Side-chain swaps in an antibody Fv designed against diphthamide biosynthesis protein 3

The target was diphthamide biosynthesis protein 3: MSVFHDEVEIEDFEYDEETETYSYPCPCGDRFLITREDLENGEDVATCPSCSLIIRVIYDQEQFVCGEVVSAPTSKELVKC

The starting Fv, numbered sequentially along each chain, was: VH: QVQLQESGPGLVAPSQSLSITCTVSGFSHPIRGMNWVRQPPGKGLEWLGMIYSDGDTLYNSALKSRLSISKDNSKSQVFLKMNSLHTDDTARYYCARTRHGFLGYWGQGTTLTVSS VL: DIVLTQSPASLSASVGETVTITCRASGNINNLLAWYQQKQGKSPQLLVYSASNLADGVPSRFSGSGSGTQYSLKINSLQPEDFGSYYCQHGYLGLSTFGGGTKLEIK

Predicted complex (target, then binder):
């Protein structure tokens, strides 16, 4: 069983389109990271590159199967399953 | 807005079992990050345990053998059960929900008195 | 298990004064520390998370600082609504523990 610092909805993450990476502030001063590819593969753990803390990412995996998860996916960007 | 309300029996005899319910409103996702904290009269706060979104639990090691936390997502409820009550278990019992990794939302608490 | 030692246990101060409450951890807790305010007869409320971040709606006269094993809560220019009890908390790694509390009273 993993011990999570928090469980956070994906909508509360910051998204970087260039790296396709979601991030969220870590108490250590760095950021928890999870990529769009990770989410598409069913991953739900964001990790910090500077410390051992983890958070669980709460998201609707159905959205990632057929489109972008960024807070406002558009119909023209749907369906890449 | 998240709202939490505890309800419980108020008065229980020693050696009996406690069941306290936390009702959660203002939240549409599965119940997650729910913690139980107690405060004896005139004393400080003591963390009892928590339940994650997937149902996994963590407990205060000193009390683990007597505690059980569970939830029912369909009723928006979290349950604290404690066996083998002592008079030392007299306290105000709070449910609290995680925010920013700490206890950001609190119920009003409910008082339990354990008395013969 | 991490033990948190708060000091002072009680403190008297006047409106307009600045006060500092300390929390010492028995081991390095890496900023995994929160501060709570509890007014008499009320539930605790989160003031500071991750050592130094103010929770939503908390006035800027509150500030948290520290690192490693030593942490502080500072209240500038005390207001009448600031009197009550204050608790530090360490949480994560299988345990959550609270400090013993500091009661802040009007002088």
């Amino acid at each position: 069983m993993s011990v999570f610092h928090d469980e956070v909805e994906i909508e509360d993450f910051e998204y970087d389109e260039e790296t396709e990476t979601y991030s969220y502030p870590c108490p250590c001063g760095d950021r928890f990271l999870i990529t769009r590819e990770d989410l598409e593969n069913g991953e739900d753990v964001a990790t910090c590159p500077s410390c051992s803390l983890i958070i669980r990412v709460i998201y609707d995996q159905e959205q990632f199967v057929c489109g972008e998860v960024v807070s406002a996916p558009t119909s023209k960007e749907l369906v890449k399953c | 807005q998240v709202q939490l309300q505890e309800s419980g029996p108020g008065l229980v005899a020693p050696s009996q079992s406690l069941s306290i319910t936390c009702t959660v409103s203002g939240f549409s996702h599965p119940i997650r990050g729910m913690n139980w904290v107690r405060q004896p009269p005139g004393k400080g706060l003591e963390w009892l345990g928590m339940i994650y979104s997937d149902g996994d639990t963590l407990y205060n090691s000193a009390l683990k053998s007597r505690l059980s936390i569970s939830k029912d997502n369909s009723k928006s409820q979290v349950f604290l059960k404690m066996n083998s009550l002592h008079t030392d278990d007299t306290a105000r019992y709070y449910c609290a929900r995680t925010r920013h990794g700490f206890l950001g939302y609190w119920g009003q608490g409910t008082t339990l008195t354990v008395s013969s | 298990d991490i033990v948190l030692t708060q000091s002072p246990a009680s403190l008297s101060a006047s409106v307009g004064e600045t006060v500092t409450i300390t929390c010492r951890a028995s081991g390095n807790i890496n900023n995994l520390l929160a501060w709570y305010q509890q007014k008499q007869g009320k539930s605790p409320q989160l003031l500071v998370y991750s050592a130094s971040n103010l929770a939503d709606g908390v006035p800027s006269r509150f500030s948290g600082s520290g690192s490693g094993t030593q942490y502080s809560l500072k209240i500038n220019s005390l207001q009448p609504e600031d009197f009550g009890s204050y608790y530090c908390q360490h949480g994560y790694l299988g345990l959550s523990t609270f400090g013993g509390g500091t009661k802040l009273e009007i002088k």

All structures and outcomes below were predicted by a structural model and, though plausible, were not checked by experiment.

Trial 1 combined light S50L and light Y92F, whose original side chains rested against target P27 and L53, respectively. Computed binding went down, and the starting sequence remained the working design. Light L50 still met target P27, but light F92 had no stable partner, and heavy F102 lost its contact with target H5. That indirect loss may have contributed, though neither swap could be singled out.

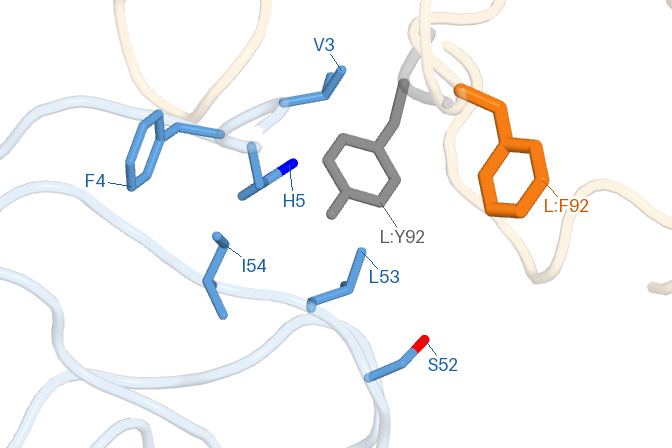
Light Y92F near target V3, H5 and L53, with the old side chain in gray, the new one in orange and target residues in blue. These views use one predicted model apiece and draw its polar contacts as dashes; only those that persist from model to model count as bonds in the text.

Trial 2 made light Y92N, replacing the same tyrosine on target L53 with a small amide. The predicted effect was neutral, and the swap was not kept. The asparagine only grazed target L53, which suggested that the ring's packing there added little.

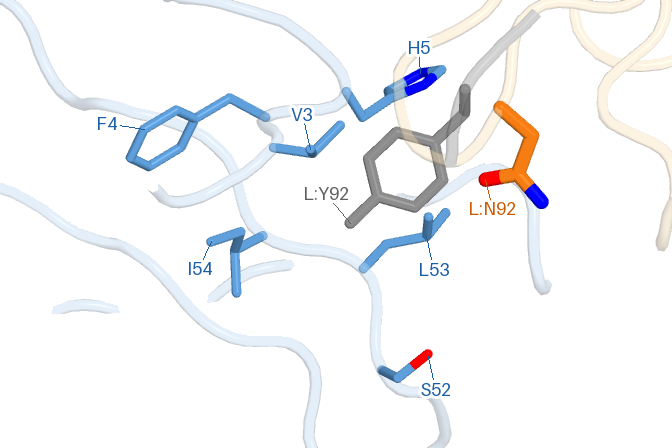
Light Y92N near target V3, H5 and L53.

Trial 3 introduced heavy H29K in CDR-H1, where the histidine lay against target E9. The swap was expected to help and entered the working design. The lysine made no lasting contact, while heavy S53 gained a hydrogen bond to target R56. A positive charge may have suited the acidic stretch around target E9 even without a fixed partner.

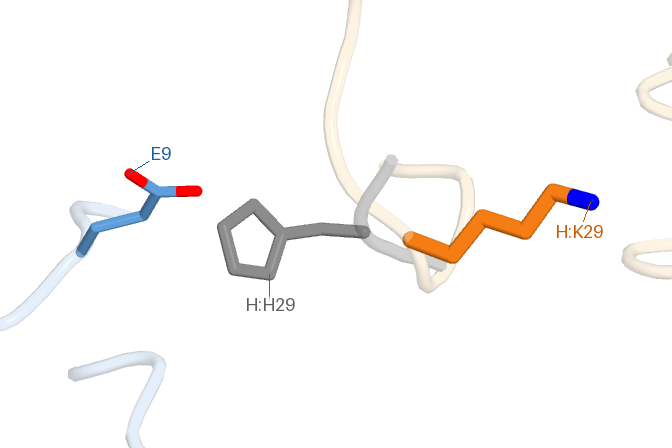
Heavy H29K beside target E9.

In trial 4, heavy F102L replaced the CDR-H3 ring that packed against target H5. Computed binding fell sharply, so the phenylalanine stayed. The leucine found no steady contact, and the hydrogen bond from heavy T98 to target D6 also disappeared. A flat ring probably fitted the histidine better than a branched side chain and helped to position the loop.

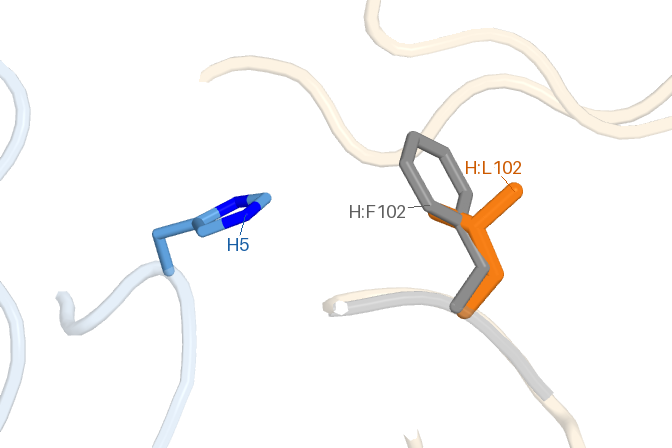
Heavy F102L beside target H5.

Trial 5 brought together heavy R32V, L58T and T98P. The arginine had packed against target E7 and I58 and formed a salt bridge with E9, the leucine had touched target M1, and the threonine had hydrogen-bonded to target D6. The predicted effect was strongly negative, and the set was dropped. The variant could not be placed reliably on the target. Removing two partners of acidic residues was a plausible cause, although the swaps were not separated.

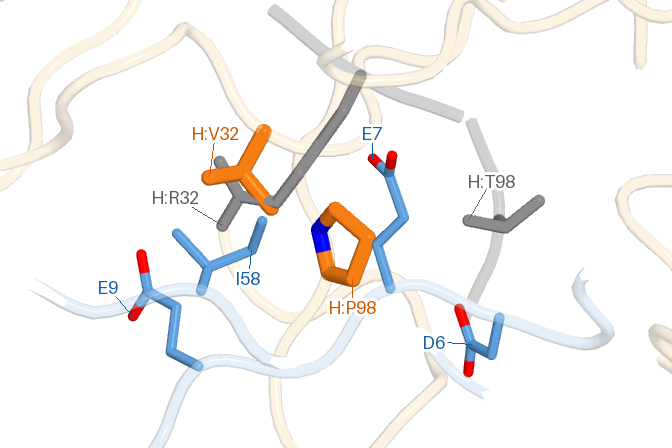
Heavy R32V and T98P with target D6, E7, E9 and I58.

Trial 6 paired light G91N with light L93G in CDR-L3. The glycine had no regular contact, and the leucine only brushed target V3. Computed binding went up, and both swaps joined the working design. Light N91 just reached target H5, while light G93 stayed marginally in touch with target V3. These faint contacts did not explain the gain, which could have come from either swap.

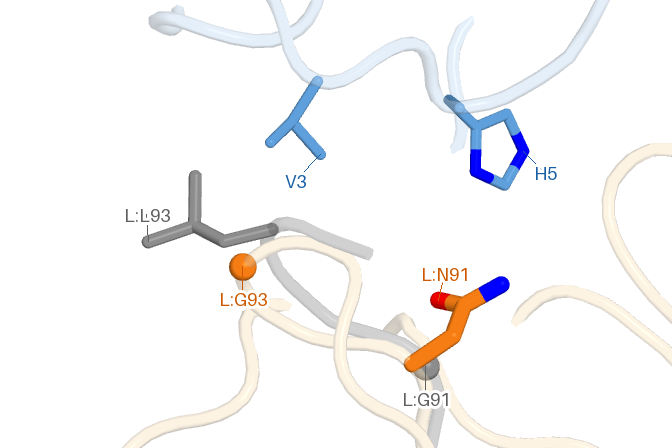
Light G91N and L93G with target V3 and H5.

Trial 7 tested heavy D54W with light L32N. The aspartate had packed against target R56 in a salt bridge, and the leucine had covered target P27 and L53. The pair was expected to hurt considerably and was discarded. No dependable binding pose emerged. Losing a charge pair, putting an amide on a hydrophobic patch, or both could have been responsible.

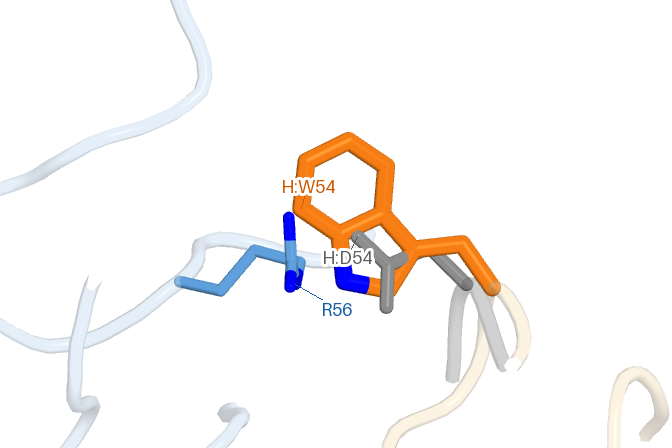
Heavy D54W beside target R56, with the variant overlaid on the earlier design's pose.

Trial 8 made heavy Y52T in CDR-H2. The tyrosine had contacted target M1, F4 and E7 and hydrogen-bonded to the F4 backbone. Computed binding dropped steeply, and the tyrosine was retained. The resulting complex was too uncertain for contacts to be assigned. Threonine also carries a hydroxyl, but it was probably too short to supply either the same bond or the ring's broad packing.

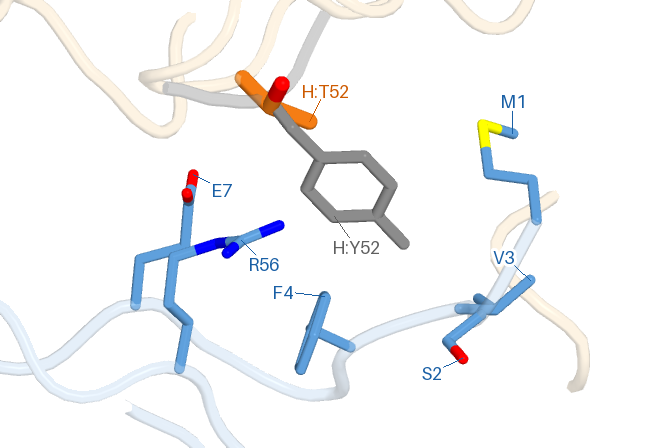
Heavy Y52T among target M1, F4, E7 and R56.

Trial 9 combined heavy L58I, at a leucine resting on target M1, with light G94K, at a glycine that skimmed target V3. The predicted effect was large and negative, and neither swap was kept. The isoleucine preserved the contact with target M1, and the lysine packed against target V3, so lost contacts did not account for the result. The light-chain loop may have needed the small size or flexibility of glycine, though a cost from isoleucine was not excluded.

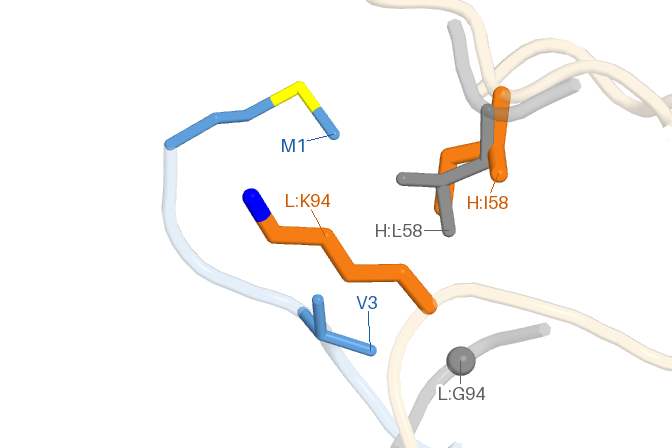
Heavy L58I and light G94K with target M1 and V3.

In trial 10, heavy P30G replaced a CDR-H1 proline that had no consistent contact with the target. The swap was expected to hurt, and the working design stood. The glycine had no partner either, although neighbouring heavy K29 now lay against target E9 and I58. The contacts did not explain the decline, but a looser loop may have cost more than the new packing returned.

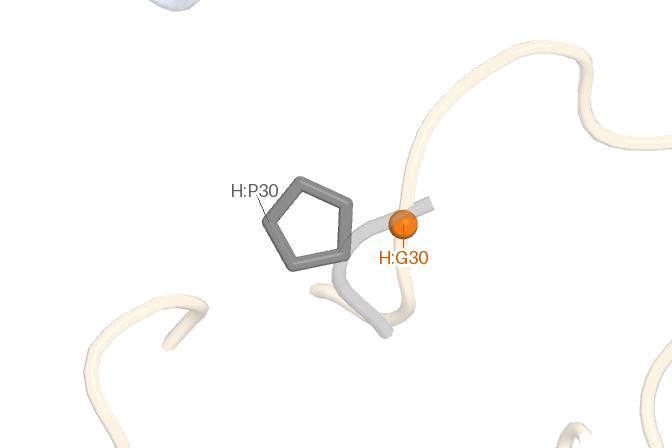
Heavy P30G, with no target residue near enough to be drawn.

Trial 11 made light G94L alone, at the glycine in faint contact with target V3. Computed binding went down markedly, and the swap was rejected. Like the earlier lysine, the leucine packed against target V3. Since charged and hydrophobic side chains both accompanied large losses, the position seemed to require glycine's compactness or backbone freedom.

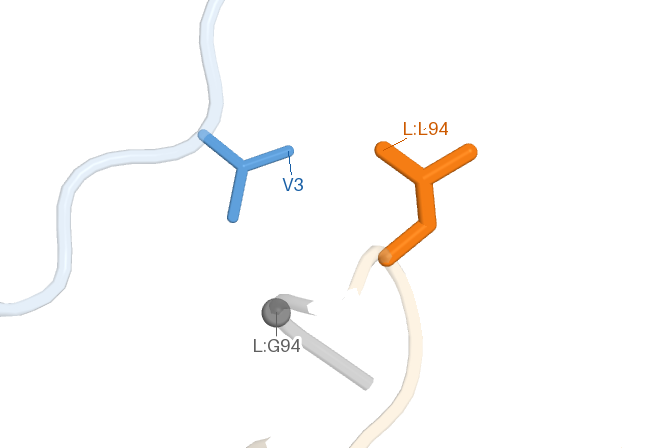
Light G94L beside target V3.

Trial 12 joined heavy Y52M to light G93F. The tyrosine had spanned target M1, F4 and E7, whereas the glycine scarcely met target V3. Together the swaps were expected to hurt greatly, and they were set aside. The model settled on no trustworthy pose. Methionine lacks both the ring and the hydroxyl of tyrosine, a likely cause, although the added light-chain bulk may also have mattered.

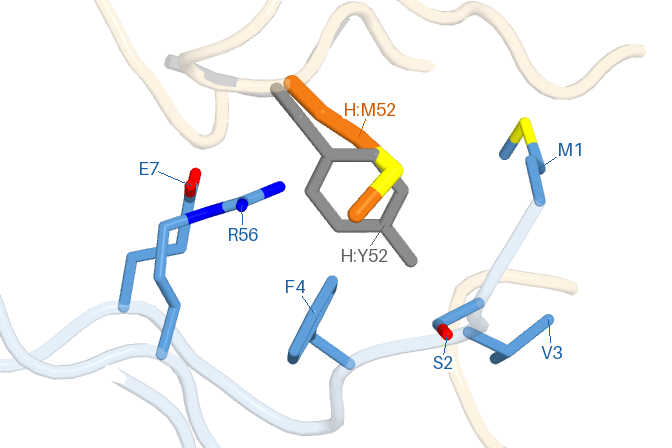
Heavy Y52M among target M1, F4, E7 and R56, with the variant overlaid on the earlier design's pose.

Trial 13 used heavy Y52H to put a smaller ring where tyrosine touched target M1, F4 and E7. The predicted effect was strongly negative, leaving the working design unchanged. The histidine still packed against target F4 and E7 but lost M1 and the hydrogen bond to the F4 backbone. Heavy L58 also came away from target M1. An aromatic ring was apparently insufficient without tyrosine's reach and hydroxyl.

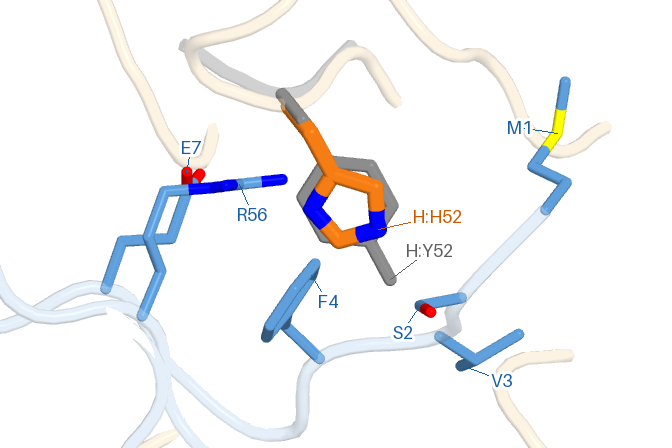
Heavy Y52H among target M1, F4, E7 and R56.

Trial 14 comprised heavy Y52N, D54N and F102H. These replaced the tyrosine on target M1, F4 and E7, the aspartate paired with target R56, and the phenylalanine on target H5. Computed binding fell far below that of the working design, which was kept. Heavy N52 only grazed target E7 and R56, heavy N54 barely reached target R56, and heavy H102 held no stable contact. Heavy T98 also lost its bond to target D6. Several anchors had probably weakened at once, in unknown proportions.

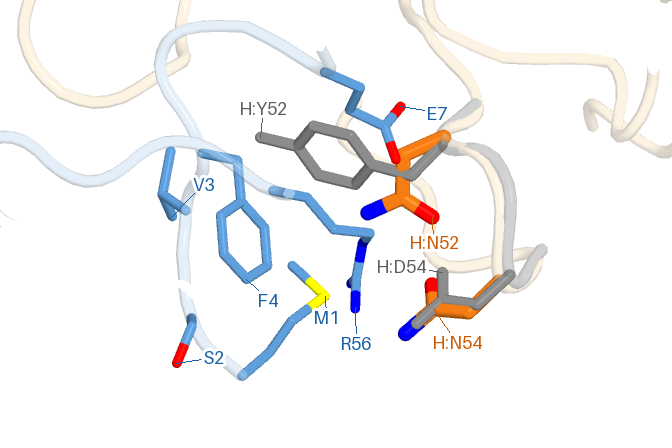
Heavy Y52N and D54N with target M1, F4, E7 and R56.

Trial 15 paired heavy L58V, shortening the side chain on target M1, with light N31S, at an asparagine that brushed target P27. Computed binding was essentially unchanged, and the pair was not adopted. The valine retained only slight contact with target M1, and the serine had no steady partner. Both original contacts therefore appeared to be peripheral.

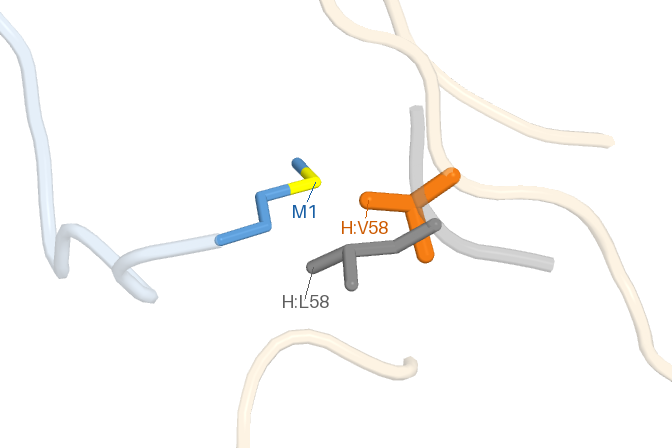
Heavy L58V beside target M1.

Trial 16 altered CDR-H1 with heavy P30G, G33M and M34V. Of the old residues, only the glycine touched the target, lightly, at E7. The predicted effect was positive, and all three swaps were carried forward. Heavy M33 packed against target D6 and E7, while heavy G30 and V34 made no lasting contact. Heavy K29 settled against target E9 and I58 and formed a salt bridge with E11. The methionine may have filled a gap, but it was not tested alone. Because heavy P30G by itself had lowered computed binding, the gain presumably depended on one or both of its companions.

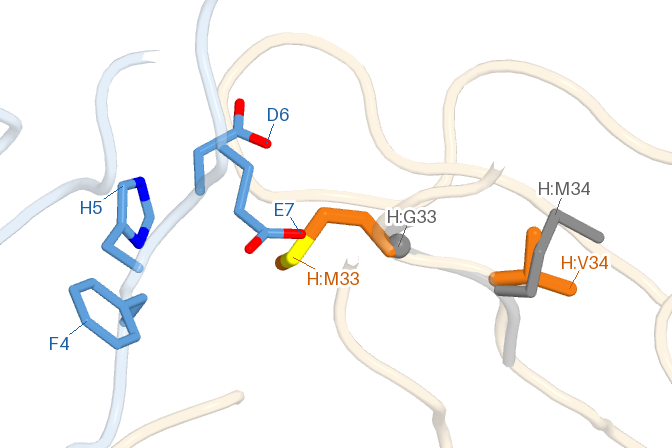
Heavy G33M and M34V with target F4, H5, D6 and E7.

Trial 17 applied heavy K29E, M33W and S53R. The lysine had engaged target E9, E11 and I58, the methionine had lain on target D6 and E7, and the serine had hydrogen-bonded to target E7 and R56. The combination was expected to hurt substantially and was not kept. Heavy E29 lost the salt bridge and only skimmed target I58, Y59 and D60. Heavy W33 spread across target F4 to E7 and bonded to E7 through its own backbone. Heavy R53 kept its backbone bond to target E7 and met I58, but lacked the serine's side-chain bonds. Hydrogen bonds from heavy R32 to target E7 and from heavy H100 to target H5 were also lost. Charge repulsion and crowding plausibly outweighed the added packing.

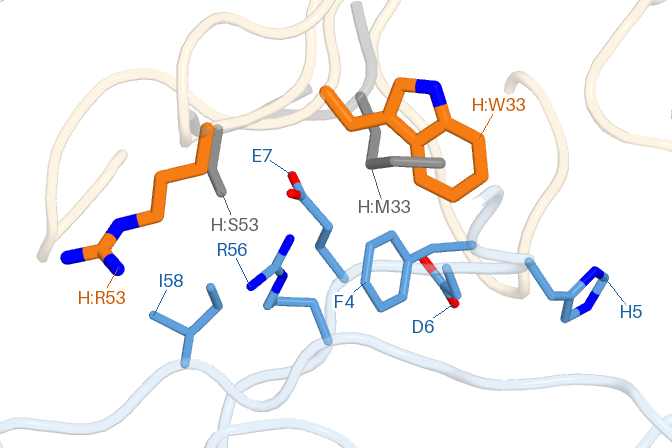
Heavy M33W and S53R with target F4, H5, D6, E7, R56 and I58.

The best design overall came from trial 16 and carried heavy H29K, P30G, G33M and M34V with light G91N and L93G. Its computed binding was far above that of the start, and its interface was modelled with confidence. Its sequence was: VH: QVQLQESGPGLVAPSQSLSITCTVSGFSKGIRMVNWVRQPPGKGLEWLGMIYSDGDTLYNSALKSRLSISKDNSKSQVFLKMNSLHTDDTARYYCARTRHGFLGYWGQGTTLTVSS VL: DIVLTQSPASLSASVGETVTITCRASGNINNLLAWYQQKQGKSPQLLVYSASNLADGVPSRFSGSGSGTQYSLKINSLQPEDFGSYYCQHNYGGLSTFGGGTKLEIK

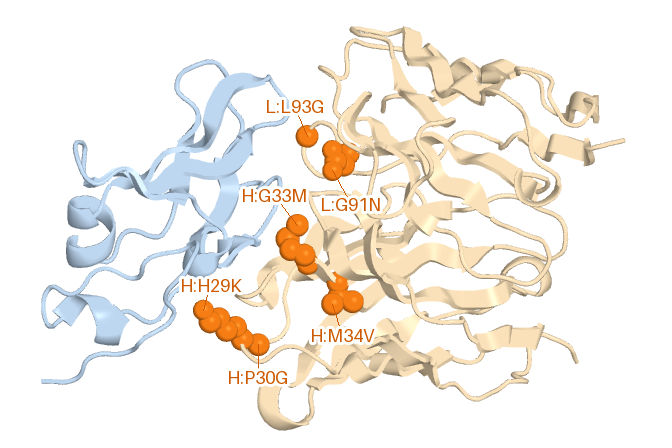
The whole final complex, with the target in pale blue, the binder in pale orange and the side chains that differ from the start as orange spheres.

Taken together, the predictions favored a binder that held target M1 to E11, along with R56 and I58, mainly through the heavy chain. They preferred tyrosine at heavy 52 for packing and for its bond to the target F4 backbone, and phenylalanine at heavy 102 against target H5. The acidic target residues D6, E7, E9 and E11 were matched by positive charges at heavy 29 and 32, small hydroxyl side chains at heavy 53 and 98, and methionine packing at heavy 33. Aspartate at heavy 54 complemented target R56, and leucine at light 32 covered target P27 and L53. Of these positions, only heavy 29, 52 and 102 were tested singly.

The predictions argued against replacing either heavy-chain aromatic anchor, removing or reversing the complementary charges, or adding a large side chain at light 94. They tolerated asparagine at light 92 and valine at heavy 58, and they did not reliably reward extra contact for its own sake.